The binder covered a surface of a heat shock 70 kDa protein 12A-like protein from Percomorphaceae, made up of a β-strand, the following loop and a neighbouring helix. All structures and binding effects here were computed, and none were measured.

Target sequence: MGDSYIIAIDFGTAYSGYAFSMTPKEKQIEPFLKRWGKELGLDTPKTPTCILFNEEEEFLKFGYEAKTTYTNMRGEAAREHYFFEAFKMALYGTTLNRDVMIKAANGKSMKALKIFTEALRYLKEDALETISAKTGRKFIASDFTWVLTVPAIWDPSAKQFMREAATQAVL

Starting nanobody: EVQLVESGGGLVQAGGSLRLSCAASGSISNAEEIGWYRQAPGKQRVVVASILLPRLYIYSNSVKGRFTISRDNAKNTVYLQMNSLKPEDTAVYYCWLELTPTLEYWGQGTQVTVSS

Numbering is sequential along each chain, without an antibody scheme. Binder CDR2 paired with target strand T145–V150, while acidic binder residues faced K159 and R163 on the target helix. Each candidate was built on the best design so far, called the template. Changed residues are always the binder's, and the residues they touched are the target's.

## Candidate 1

The changes were R55→P and Y57→F. R55 had hydrogen-bonded to the S142 and W146 backbones, while Y57 had touched T145 and V147 and paired with W146 and L148. Together, the changes were predicted to weaken binding greatly. No reliable pose emerged. Proline lacks a backbone NH and may have disrupted strand pairing, though its effect was not isolated.

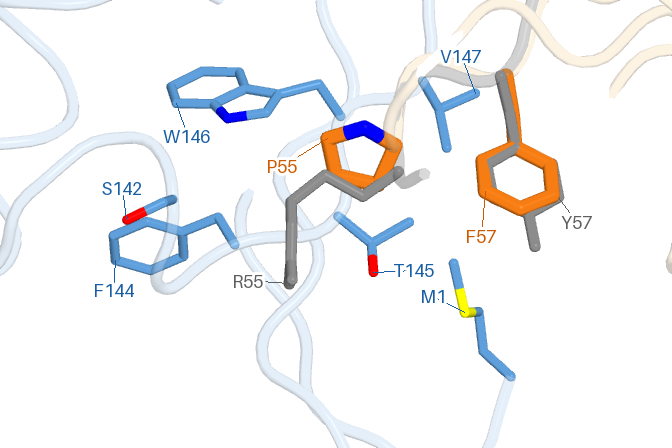
R55→P and Y57→F near target S142 and T145–V147, with old side chains gray, new ones orange and target residues blue. Dashes in these pictures mark polar contacts in a single prediction; the text follows the consensus of the predictions, so the two can differ.

## Candidate 2

Y59→Q replaced a ring that had rested against V147, at a position whose backbone paired with L148 and V150. The modelled interaction gained strength over the template. Glutamine kept those contacts and hydrogen-bonded to T149, while the binder framework gained contacts with A152 and I153. A slimmer side chain probably fitted better beside the strand. This became the template.

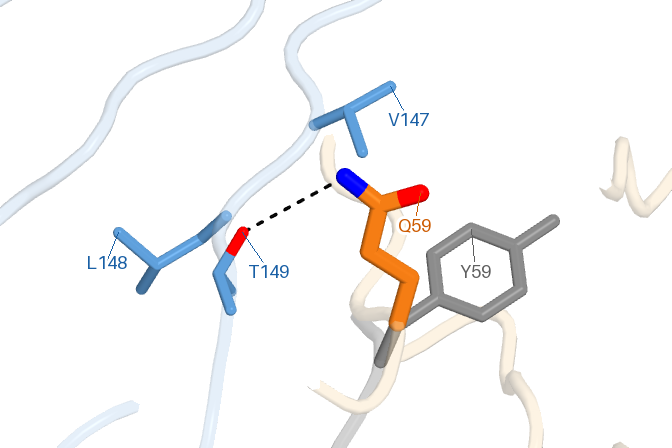
Y59→Q beside target V147, L148 and T149.

## Candidate 3

E32→L replaced a CDR1 acid that had only grazed R163, and Q59→Y replaced the hydrogen-bond partner of T149. The pair was predicted to be strongly affinity-reducing. Leucine found no lasting contact, and the framework's recent gains disappeared. Tyrosine's return plausibly explained part of the loss.

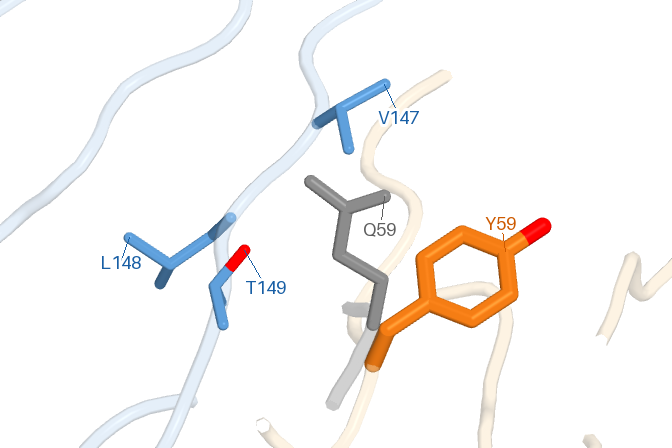
Q59→Y beside target V147, L148 and T149.

## Candidate 4

L53→N and Y57→T altered residues that had leaned on R163 and T145, respectively. Per the model, they probably lowered affinity sharply. Asparagine made no stable contact, and threonine kept only the backbone pairing. Lost nonpolar contact at either site could have been responsible.

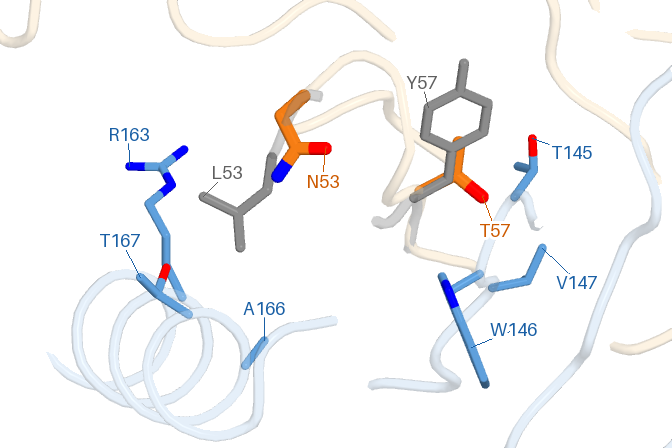
L53→N and Y57→T near target T145–V147 and R163.

## Candidate 5

E33→T removed salt bridges to K159 and R163, while W96→D replaced a CDR3 ring that had brushed K159. The changes strengthened predicted binding. Threonine made only marginal contacts, but aspartate formed a salt bridge with K159, and binder E32 engaged Q160 and R163. An acid probably suited the lysine better than tryptophan had, though neither change was tested alone. Both entered the template.

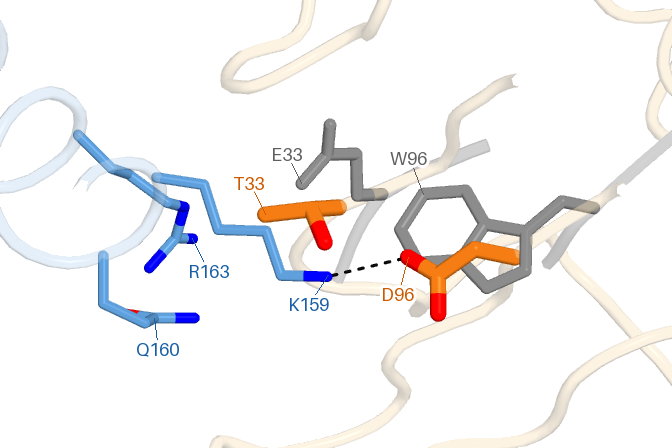
E33→T and W96→D near target K159, Q160 and R163.

## Candidate 6

T33→I altered a residue at the fringe of K159, Q160 and R163, and L56→D one that had lain against W146. The modelled interaction lost much strength against the template. The binder could not be placed reliably. A charge beside tryptophan and a hydrophobic group among polar residues were both plausible mismatches.

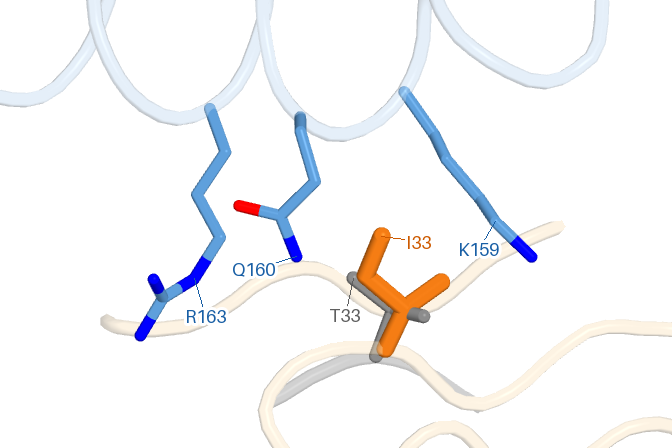
T33→I near target K159, Q160 and R163, with the variant laid onto the template's pose.

## Candidate 7

L53→G removed a side chain touching R163, and I58→R replaced one nestled among L148, V150 and W154. This combination was computed to be heavily affinity-reducing. Its pose was uncertain. Arginine may have put a charge into a hydrophobic patch, and glycine may have loosened CDR2.

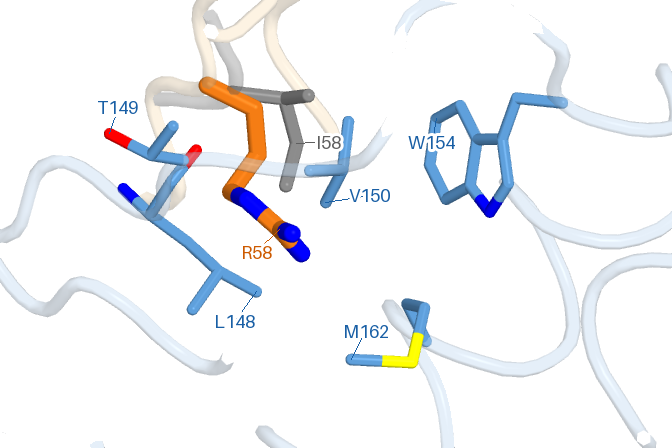
I58→R near target L148, V150 and W154, with the variant laid onto the template's pose.

## Candidate 8

T33→E replaced the threonine skimming K159, Q160 and R163, and I58→M the isoleucine against L148, V150 and W154. According to the model, the pair probably boosted affinity. Glutamate regained its salt bridge to K159. Methionine kept V150 and reached A158, K159 and M162, suggesting that its flexible chain fitted between strand and helix. Either change could have helped, and both were carried forward.

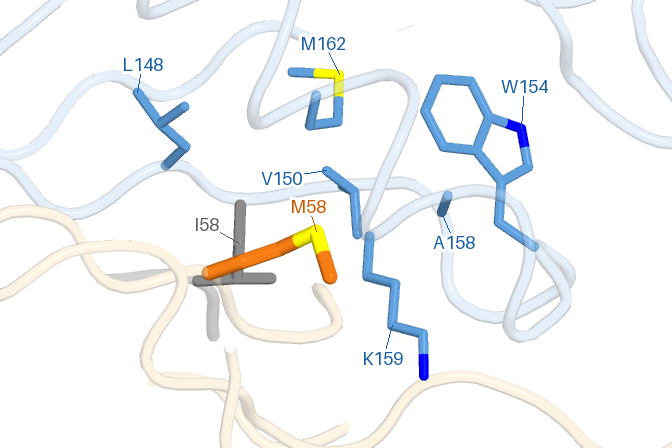
I58→M among target V150, A158, K159 and M162.

## Candidate 9

E33→D shortened an acid paired with K159. E98→L removed one that had bridged to K159 and R163 and hydrogen-bonded to Q160. Predicted binding weakened greatly. Aspartate kept the salt bridge, but leucine hardly reached the helix, and several framework contacts with the target loop vanished. Losing charge at 98 seemed the likelier cause.

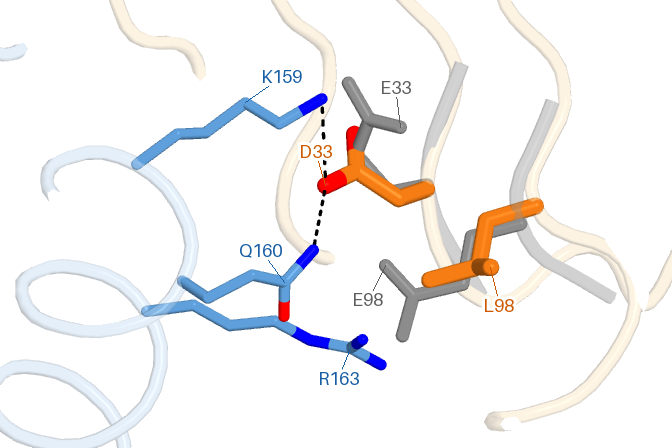
E33→D and E98→L near target K159, Q160 and R163.

## Candidate 10

L53→F enlarged the residue against R163, and L56→V shortened the one touching W146, L148 and A166. The computed interaction fell far below the template's. With no dependable pose, contacts could not explain the loss or assign it to either change.

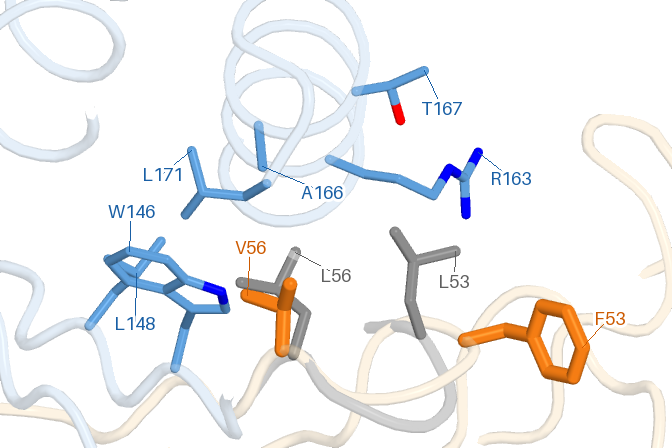
L53→F and L56→V near target W146, L148, R163 and A166.

## Candidate 11

L56→I reshaped the side chain against W146, L148 and A166, while Q59→Y replaced the glutamine touching V147 and T149. The prediction was strongly affinity-reducing. Isoleucine retained only L148, tyrosine lost T149, and binder L52 and L53 gave up helix contacts. The ring may again have seated CDR2 less well.

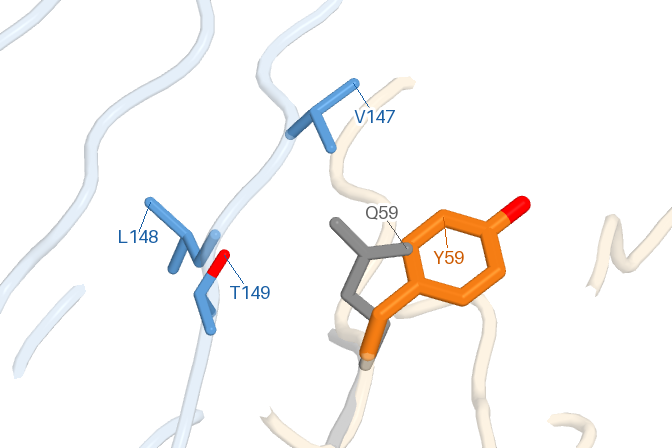
Q59→Y beside target V147, L148 and T149.

## Candidate 12

L52→D and L53→E introduced acids where both leucines had touched R163, and L52 also K159 and M162. Per the model, affinity probably dropped steeply. Aspartate formed salt bridges with K159 and R163, but glutamate found no steady partner. The pose shifted and shed framework contacts with I153, W154 and P156. The new charges apparently could not replace nonpolar packing.

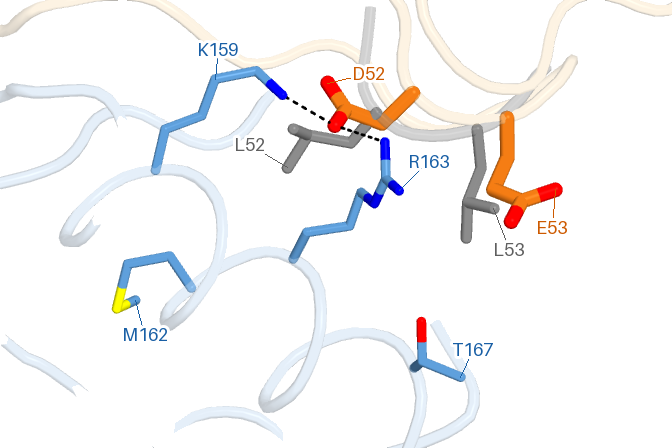
L52→D and L53→E near target K159, M162 and R163.

## Candidate 13

L53→N replaced the leucine against R163, and M58→I the methionine spanning V150, A158, K159 and M162. The changes weakened predicted binding. Asparagine again lacked a lasting contact, and isoleucine touched only L148. Reduced coverage of the helix was the likely reason.

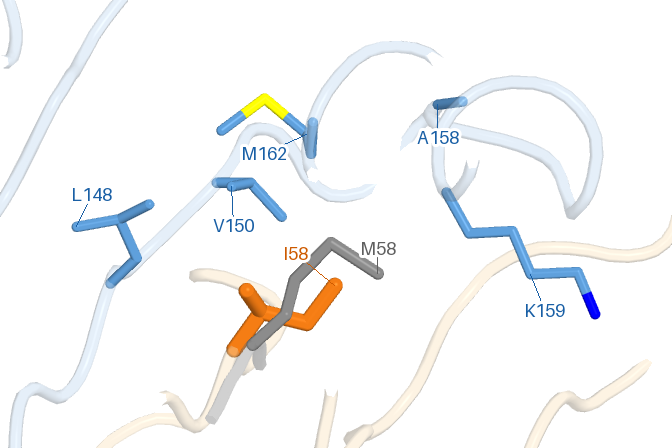
M58→I near target L148, V150, A158, K159 and M162.

## Candidate 14

L52→Y and Q59→Y placed rings where leucine had touched K159, M162 and R163, and glutamine V147 and T149. The modelled interaction lost considerable strength. Y52 kept only R163, and Y59 lost T149. Although binder Y37 gained contact with K159, either ring may have been too bulky.

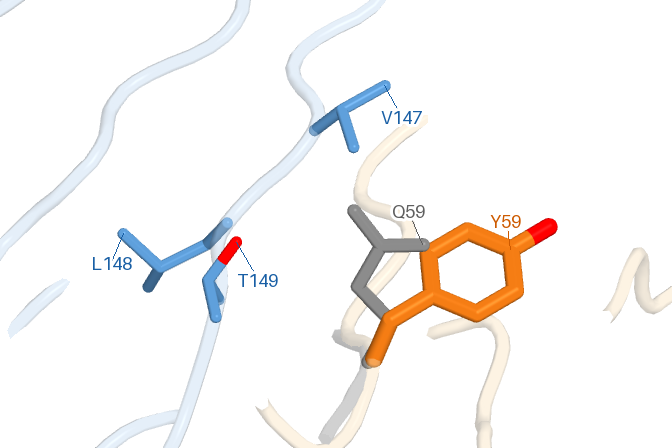
Q59→Y beside target V147, L148 and T149.

## Candidate 15

L53→E altered the contact with R163, and Y57→W enlarged the ring over T145 and V147. The pair was predicted to be severely affinity-reducing. Tryptophan preserved tyrosine's contacts, whereas glutamate scarcely met R163. This pointed tentatively to the loss of leucine.

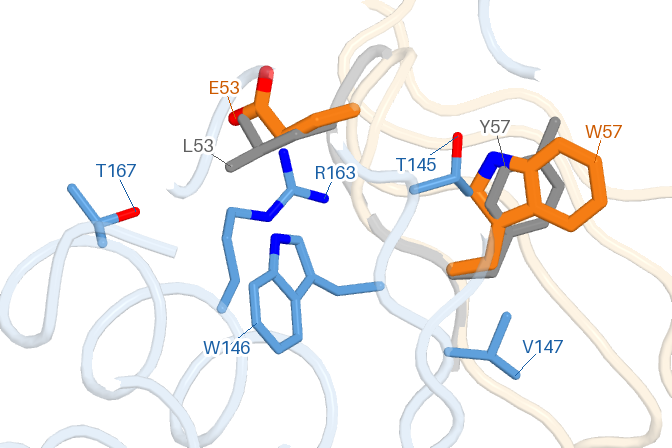
L53→E and Y57→W near target T145–V147 and R163.

## Candidate 16

L56→V shortened the residue against W146, L148 and A166, and Q59→I replaced the glutamine touching V147 and hydrogen-bonding to T149. In the model, these changes probably raised affinity. Valine kept W146 and L148 and reached L171. Isoleucine retained only the backbone pairing, so the T149 hydrogen bond appeared dispensable. The contacts did not clearly explain the gain, but valine's tolerance here cast suspicion on L53→F in candidate 10. Both changes were kept.

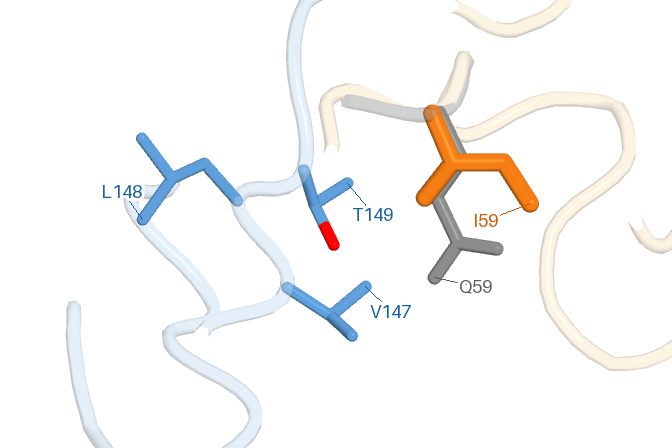
Q59→I beside target V147, L148 and T149.

## The resulting design

Candidate 16 was the best overall, with a confidently modelled interface and far better predicted binding than the start. It carried L56→V, I58→M, Y59→I and W96→D, with position 33 back at glutamate.

Final sequence: EVQLVESGGGLVQAGGSLRLSCAASGSISNAEEIGWYRQAPGKQRVVVASILLPRVYMISNSVKGRFTISRDNAKNTVYLQMNSLKPEDTAVYYCDLELTPTLEYWGQGTQVTVSS

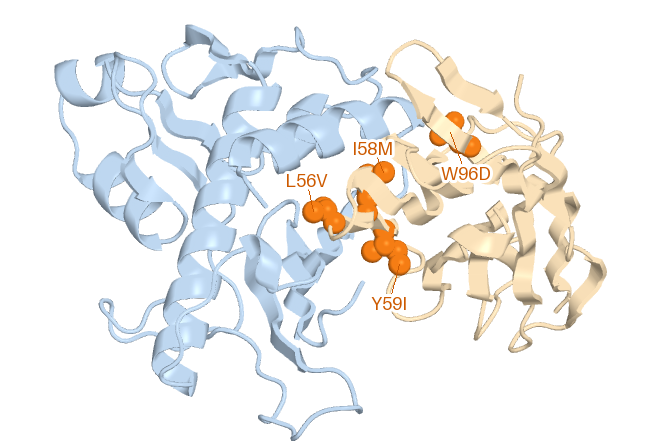
The whole final complex, with the target pale blue, the binder pale orange and side chains differing from the start as orange spheres.

## What the target wanted

The predictions favored backbone pairing between binder residues 55–61 and target W146, L148 and V150. Along that strand they favored valine or leucine at 56, tyrosine at 57, methionine reaching the helix from 58, and glutamine or isoleucine over tyrosine at 59. Binder framework residues 45–47 covered the target's I153–P156 loop.

On the target helix, the predictions favored both charge and packing. Binder acids at 96, 98 and 104 surrounded K159, with E33 alongside and E32 paired with R163. Leucines at 52 and 53 covered R163, and every candidate that replaced either fared worse.

The predictions argued against acids at 52, 53 or 56, arginine at 58, proline at 55, and removing the charge at 98. Because these changes all came paired with others, each warning remained an inference.